Side-chain substitutions in a minibinder against bacterial peptidase M15

This site on bacterial peptidase M15 presents three kinds of surface: a helix mixing greasy and charged side chains, a strand offering backbone hydrogen bonds, and a lysine-rich tail. A 63-residue minibinder has to fit them within one fold. All structures and outcomes here are computed rather than measured, with effects on binding predicted by evaluating modelled interfaces.

Target: MQLEHFSLDEFKCKHCGKVLMKEEFLSMLDKARDLADVPFVITSGYRCEKHNRNVGGTPNSSHIKGYAADIATRNSADRFKIVFGLIMAGFRRIGIGEDFVHVDNDPEKPSGVVWTYYKKKK

Starting binder: SHQAEYAKNHGVPPEYGYAPAEAVMELFLKAPEKGLSAEEADKLLMELLAAETDEEVEAVLNQ

Predicted structure:
Amino acid sequence: MQLEHFSLDEFKCKHCGKVLMKEEFLSMLDKARDLADVPFVITSGYRCEKHNRNVGGTPNSSHIKGYAADIATRNSADRFKIVFGLIMAGFRRIGIGEDFVHVDNDPEKPSGVVWTYYKKKK
Amino acid sequence: SHQAEYAKNHGVPPEYGYAPAEAVMELFLKAPEKGLSAEEADKLLMELLAAETDEEVEAVLNQ
Repeated sequence: MQLEHFSLDEFKCKHCGKVLMKEEFLSMLDKARDLADVPFVITSGYRCEKHNRNVGGTPNSSHIKGYAADIATRNSADRFKIVFGLIMAGFRRIGIGEDFVHVDNDPEKPSGVVWTYYKKKK
Repeated sequence: SHQAEYAKNHGVPPEYGYAPAEAVMELFLKAPEKGLSAEEADKLLMELLAAETDEEVEAVLNQ
């Protein structure tokens, strides 16, 4: 598989070193990067079960299945461009953290939601 | 409300922000027509995620 904007190494599990990513996820992410036109700094890709537990992930995490990545965000313009690229590439499951964006295309989870990892401020 | 029910149906705790992806896409398609900067569009995205009622969602989308 050839990606324009990524090496597979960027998605390896930090614990076990494996890169068990779904090709359809990576292809869609590569398109999202092209549309966003800003660097995607991958802070998490594939996670083995042990690493997933160590970082507080749930047992059904999409990262374990190779359907997910976390992308660092540096500021509000960066976050908009990343989320815009993700949506326009076809992603429909996006989580917003304070300094990162989670994206997945996990077919076992409900599609069509953008959410935050922090409580509403209103 | 529809927003709280939507969050529940998609596995999002109701106290966290959430929006239908279709609403986010609509926001992003309208932003160029209004001449919004990336920062301004991000602010509207955050307002959309904080909306608690259908009326609040529509207000953000119609700004």

Each variant is compared with the parent, the best design at that point, which stays unless a replacement is stated. Residues numbered 76 and above are the target's, and all others named are the binder's.

The first variant changes Ala21, against target Arg92 and Gly112, to Gln, and Leu29, against target Met88, to Trp. The calculation disfavors it. Gln21 adds contact with Ile87 and a hydrogen bond to the Phe91 backbone, but Trp29 finds no stable partner. The lost hydrophobic contact may outweigh the gains.

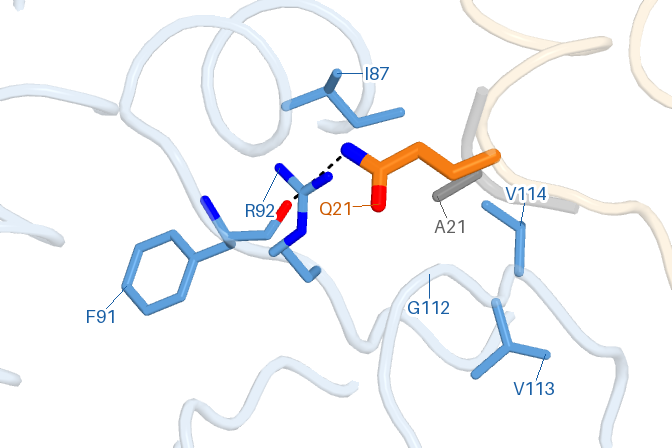
Ala21 to Gln near target Ile87, Phe91, Arg92 and Gly112, with the old side chain gray, the new one orange and target residues blue. Dashes in these pictures mark polar contacts in a single prediction; the text goes by what most predictions agree on, which may be fewer bonds.

Val24 to Leu and Leu49 to Tyr enlarge two residues that share target Val114, the former also touching Ile87 and the latter Thr116. Binding is predicted to be greatly impaired. No reliable complex emerges, so crowding around Val114 is only a conjecture.

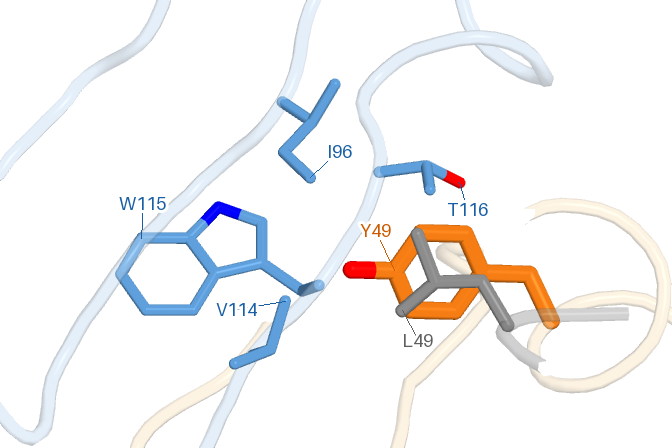
Leu49 to Tyr, with target Ile96, Val114, Trp115 and Thr116.

Tyr16 lies against target Tyr118 and Lys119, and Ala21 against Arg92 and Gly112. Changing Tyr16 to Glu and Ala21 to Lys is strongly disfavored by the calculation, which cannot place the binder with confidence. Losing the aromatic ring or bringing a positive charge near Arg92 could each contribute.

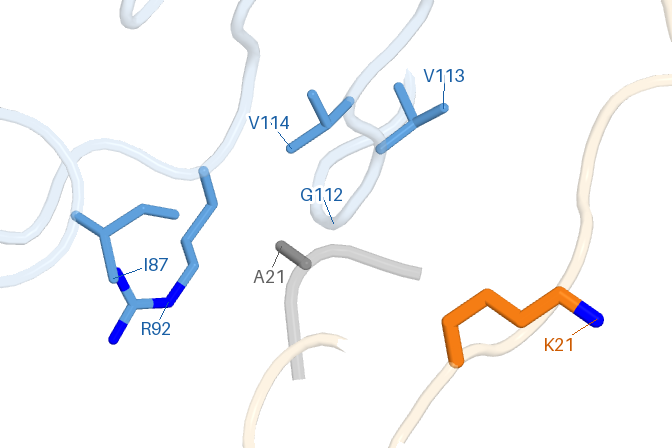
Ala21 to Lys, superimposed on the parent's pose, with target Ile87, Arg92 and Gly112.

Ala19 to Ile alters a strand residue whose backbone pairs with target Val114, while Glu39 to Met alters a helix residue touching target Ala77. The pair is predicted to impair binding severely. Both contacts persist, but Tyr6 and His10 lose their hydrogen bonds to the target backbone, perhaps because the bulkier strand shifts neighboring segments.

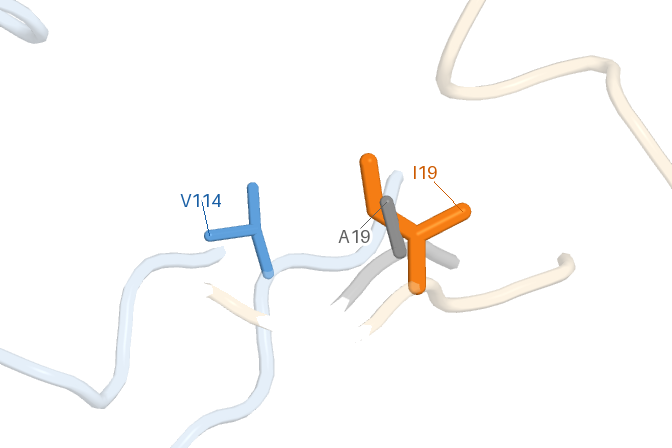
Ala19 to Ile beside target Val114.

Three loop substitutions come together: Val12 to Leu, at a contact with target Trp115, and Pro14 to Trp and Ala51 to Glu, both at the fringe of target Lys120. The calculation strongly disfavors them. Leu12 only grazes Trp115, the other two gain nothing, and His10 loses Ser111 and Val113. An altered loop shape may be responsible.

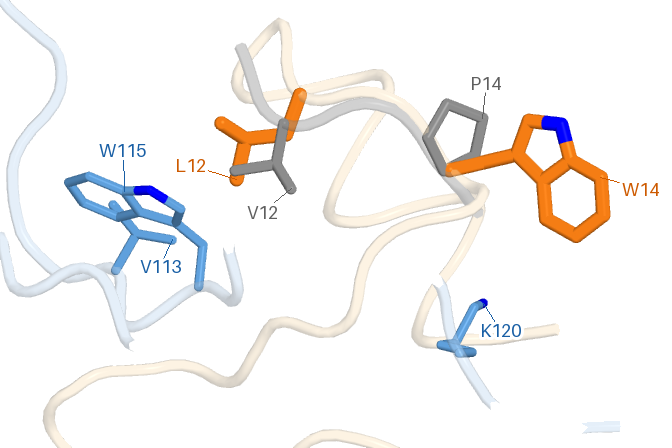
Val12 to Leu and Pro14 to Trp, with target Val113, Trp115 and Lys120.

Tyr18 to His, Met46 to Ser and Leu49 to Phe replace residues resting on target Trp115, on Arg79, and on Val114 and Thr116, respectively. Predicted binding is much impaired. His18 retains Trp115 and Phe49 adds Ile96, but Ser46 no longer holds the target and Leu45 leaves Val83. The binder's third helix probably sits less snugly.

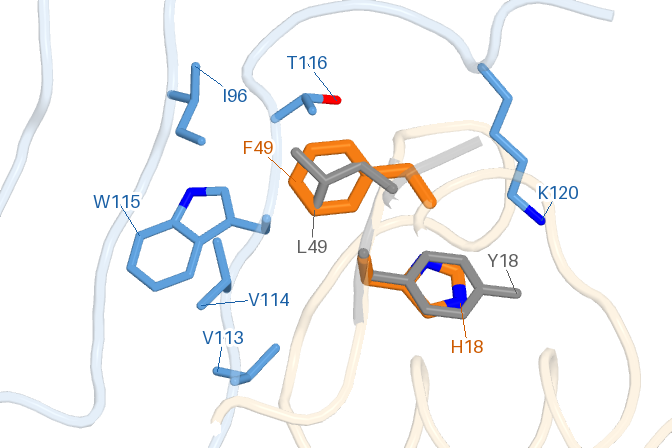
Leu49 to Phe and Tyr18 to His, with target Ile96, Val114, Trp115 and Thr116.

Leu49 to Phe recurs at Val114 and Thr116, now with Phe28 to Leu, on the target's hydrophobic patch of Phe80, Val83, Phe84 and Ile87. This variant is heavily disfavored by the calculation. Leu28 keeps those partners and Phe49 adds Ile96 and Trp115, yet Leu45 again leaves Val83. That shared loss suggests a ring at 49 displaces its helix.

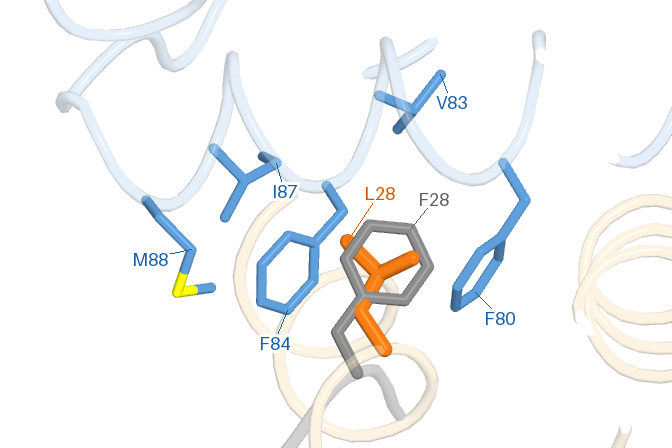
Phe28 to Leu against target Phe80, Val83, Phe84 and Ile87.

Ala19 to Gly and Glu39 to Asp shorten the residues at target Val114 and Ala77. A large impairment of binding is predicted. The backbone pairing survives and Asp39 adds hydrogen bonds to Ser76 and Ala77, so the contacts offer no explanation. Glycine may make the strand too flexible.

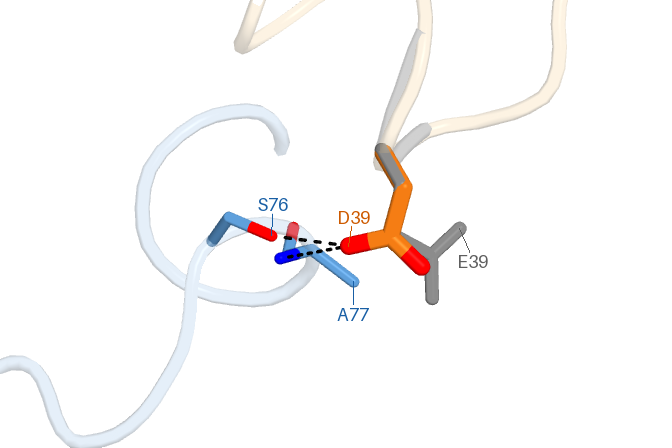
Glu39 to Asp beside target Ser76 and Ala77.

Tyr6 touches target Val113 and hydrogen-bonds to the Gly112 backbone, Pro20 skims Gly112, and Met46 rests on Arg79. Together, Tyr6 to Phe, Pro20 to Ser and Met46 to Ile are predicted to improve binding, and all pass into the new parent. Phe6 keeps Val113 without the hydrogen bond, and Ile46 keeps Arg79. Asp42 adds a hydrogen bond to Ser76 and Ala38 reaches Lys81, suggesting better seating of the third helix, though no single substitution can be credited.

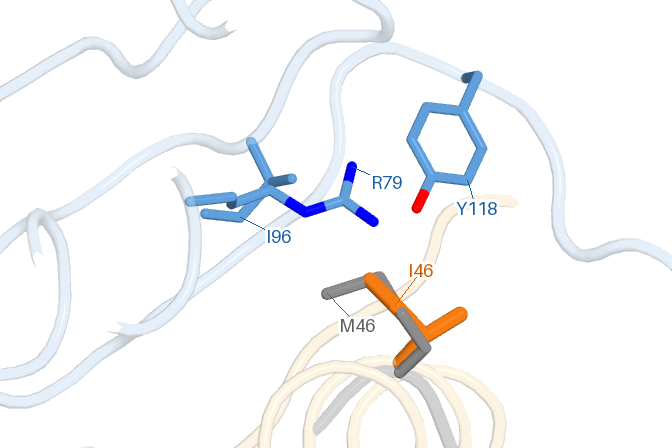
Met46 to Ile, with target Arg79, Ile96 and Tyr118.

Glu15 to Gln, Ser20 to Phe and Leu45 to Tyr affect residues that lie along target Lys119 and Lys120, brush Gly112, and touch Val83, respectively. The calculation strongly disfavors the set and yields no dependable arrangement. Removing an acid beside the lysines and adding bulky rings are both plausible costs.

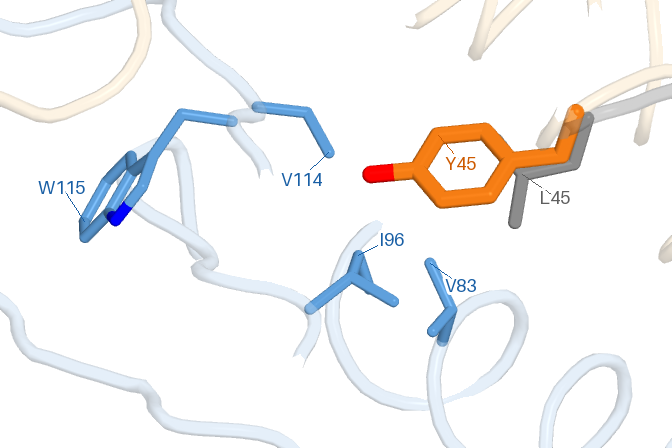
Leu45 to Tyr, superimposed on the parent's pose, with target Val83, Ile96 and Val114.

Gly17 to Ser and Ala19 to Leu change residues backbone-paired with target Thr116 and Val114, alongside Glu39 to Ile at the edge of Ser76 and Ala77. Binding is predicted to be sharply impaired. The pairing holds and Ile39 meets Ala77, but Pro14 and Glu15 lose their backbone bonds to Lys120. The added side chains may push this loop off the target's tail.

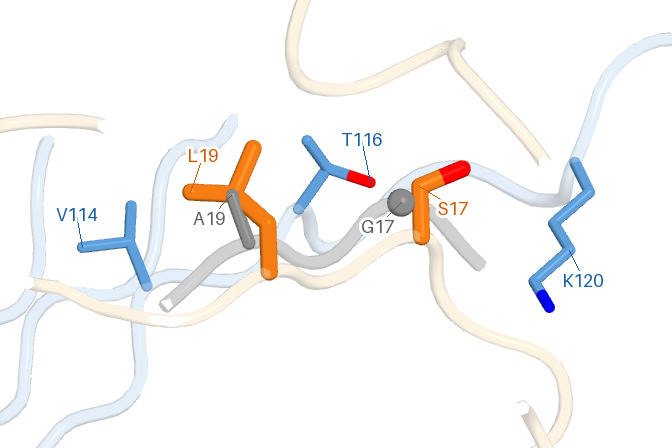
Gly17 to Ser and Ala19 to Leu, with target Val114, Thr116 and Lys120.

Ala19 to Arg, Ala21 to Leu and Leu49 to Arg enlarge residues meeting the target at Val114, at Arg92 and Gly112, and at Val114 and Thr116. They are strongly disfavored by the calculation. No credible complex forms in the model, possibly because bulky cations suit the hydrophobic Val114 surface poorly.

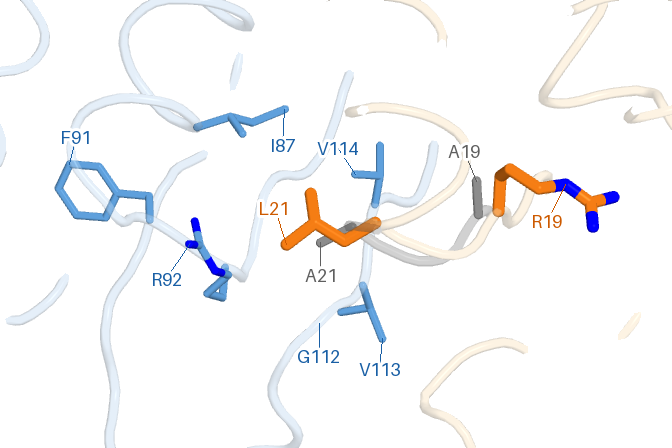
Ala21 to Leu and Ala19 to Arg, with target Arg92, Gly112 and Val114.

Leu49 to Asp, at target Val114 and Thr116, is paired with Glu52 to Pro, at a salt bridge to target Lys120. Predicted binding is severely impaired, and the binder's position is left uncertain. The variant gives up both a hydrophobic side chain and an ion pair, and either loss could matter.

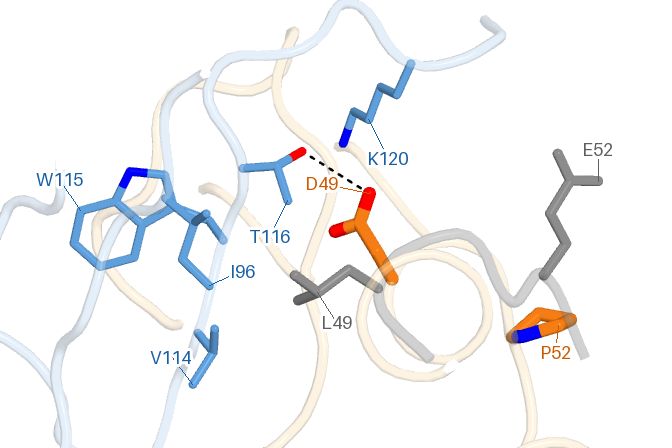
Leu49 to Asp and Glu52 to Pro, with target Val114, Thr116 and Lys120.

Tyr18 now makes only glancing contact around target Trp115, Met25 touches Ile87, and Phe28 covers the hydrophobic patch. Tyr18 to Met, Met25 to Asn and Phe28 to Tyr leave predicted binding about unchanged, and the parent stays. Met18 settles on Trp115 and Asn25 keeps Ile87, which Tyr28 loses. Gains and losses may cancel.

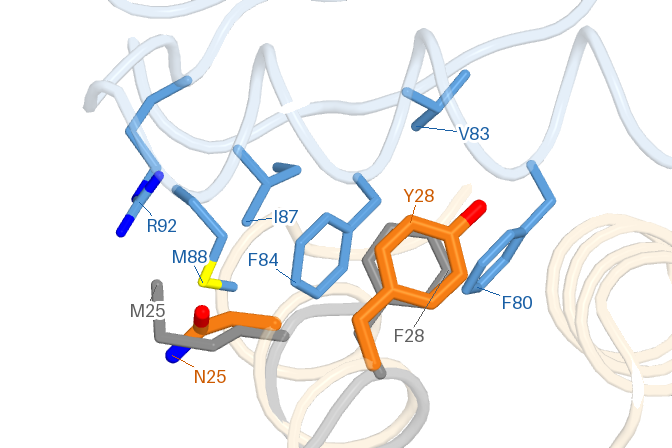
Phe28 to Tyr and Met25 to Asn, with target Phe80, Val83, Phe84 and Ile87.

Ala19 to Val, opposite target Val114, accompanies Asp42 to Arg, which replaces a residue bonded to target Ser76 and salt-bridged to Arg79. The calculation heavily disfavors this pair. Arg42 touches Ser76, Ala77 and Phe80 but forms neither bond, and Ala38 loses its target contacts. Charge reversal beside Arg79 is a likely cost, although Val19 may share it.

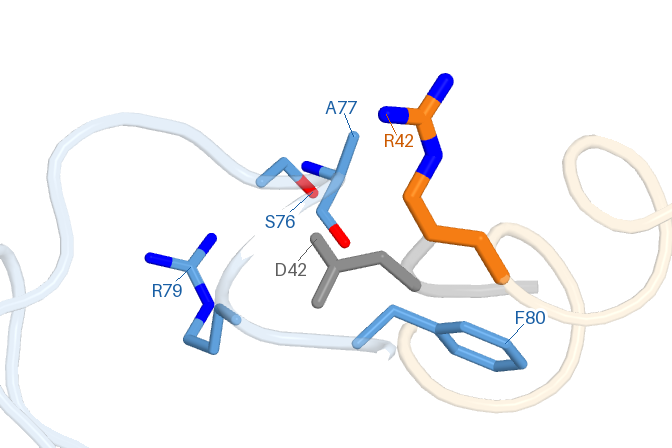
Asp42 to Arg, with target Ser76, Ala77, Arg79 and Phe80.

Ile46 to Met restores the original residue at target Arg79, and Ala50 to Asp changes one that just reaches target Lys120. The variant is favored by the calculation and becomes the parent. Met46 extends to Ile96, Tyr18 gains a hydrogen bond to Lys120, and Asp50 lies loosely near Lys120, Lys121 and Lys122. Added packing and attraction to the basic tail may both help.

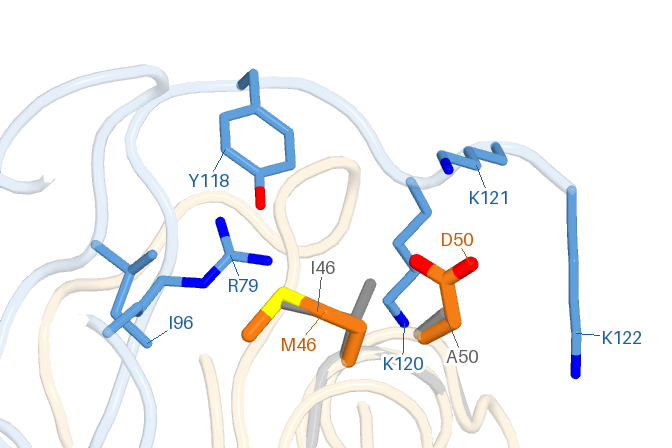
Ile46 to Met and Ala50 to Asp, with target Arg79, Ile96 and Lys120 to Lys122.

His2, which has no lasting target contact, changes to Ser, and Tyr18, which touches target Trp115 and hydrogen-bonds to Lys120, changes to Phe. This is predicted to improve binding, and both are carried forward. Ser2 stays clear of the target, Phe18 rests on Trp115 and Lys120, and Leu29 regains contact with Met88. The hydroxyl appears dispensable, but the contacts do not clearly explain the gain.

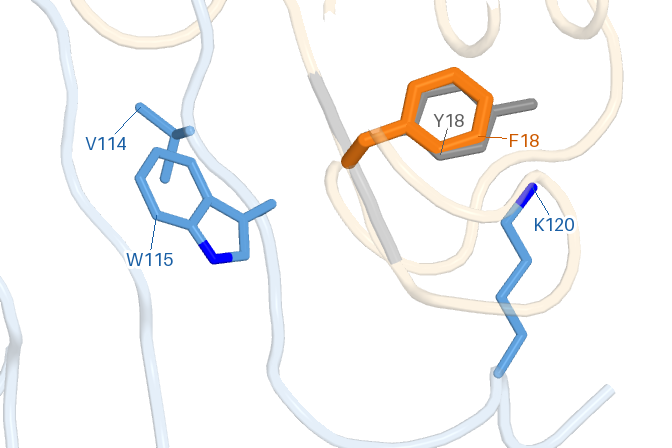
Tyr18 to Phe, with target Val114, Trp115 and Lys120.

Ala41 to Val, against target Phe80, is combined with Leu49 to Asp, against Val114 and Thr116. The calculation strongly disfavors the result. Val41 keeps Phe80, while Asp49 hydrogen-bonds to Thr116 but loses Val114, and Glu15 leaves Lys119 and Lys120. A polar bond seems a poor exchange for leucine's packing.

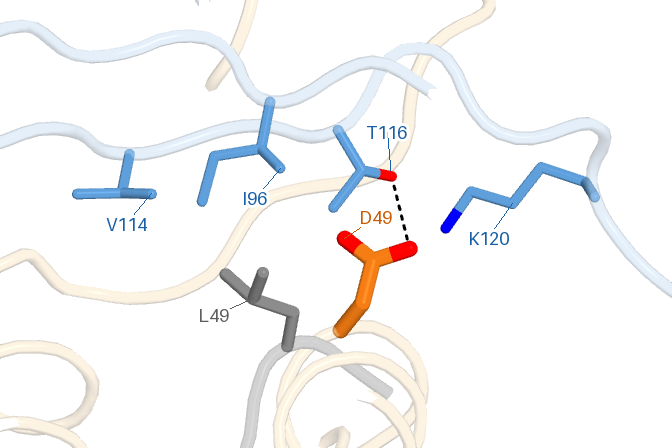
Leu49 to Asp, with target Ile96, Val114, Thr116 and Lys120.

The best design carries His2 to Ser, Tyr6 to Phe, Tyr18 to Phe, Pro20 to Ser and Ala50 to Asp. It is predicted to bind far better than the starting binder, through a confidently modelled interface.

Final binder: SSQAEFAKNHGVPPEYGFASAEAVMELFLKAPEKGLSAEEADKLLMELLDAETDEEVEAVLNQ

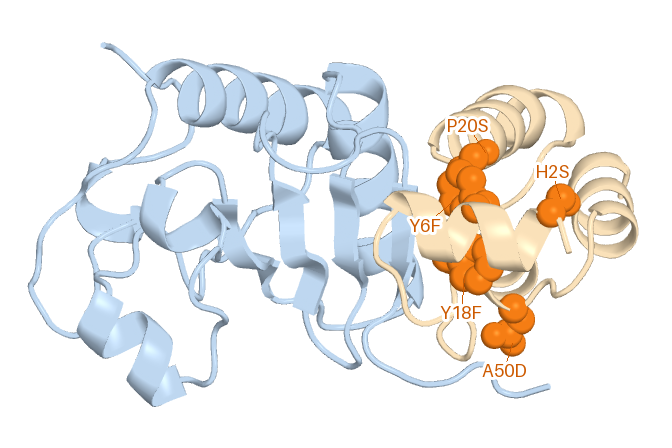
The final complex, with the target pale blue, the binder pale orange and side chains that differ from the start as orange spheres.

The predictions favor a binder that pairs its backbone with target Gly112, Val114 and Thr116 through the small residues Ala21, Ala19 and Gly17. They favor hydrophobic cover for the target helix from Val24, Phe28, Leu29 and Leu45, with Met46 reaching Ile96 and Leu49 on Val114 and Thr116. Phenylalanines at 6 and 18 suit target Val113 and Trp115, while acids suit the basic regions: Asp42 at Arg79, and Glu15, Asp50 and Glu52 near the lysine tail.

The calculation argues against aromatic or charged residues at 49, larger residues at 19 and 21, glycine at 19, and a positive charge at 42. Because every variant combines substitutions, these preferences are inferences, best supported at 19 and 49, where every replacement tried belongs to a strongly disfavored variant.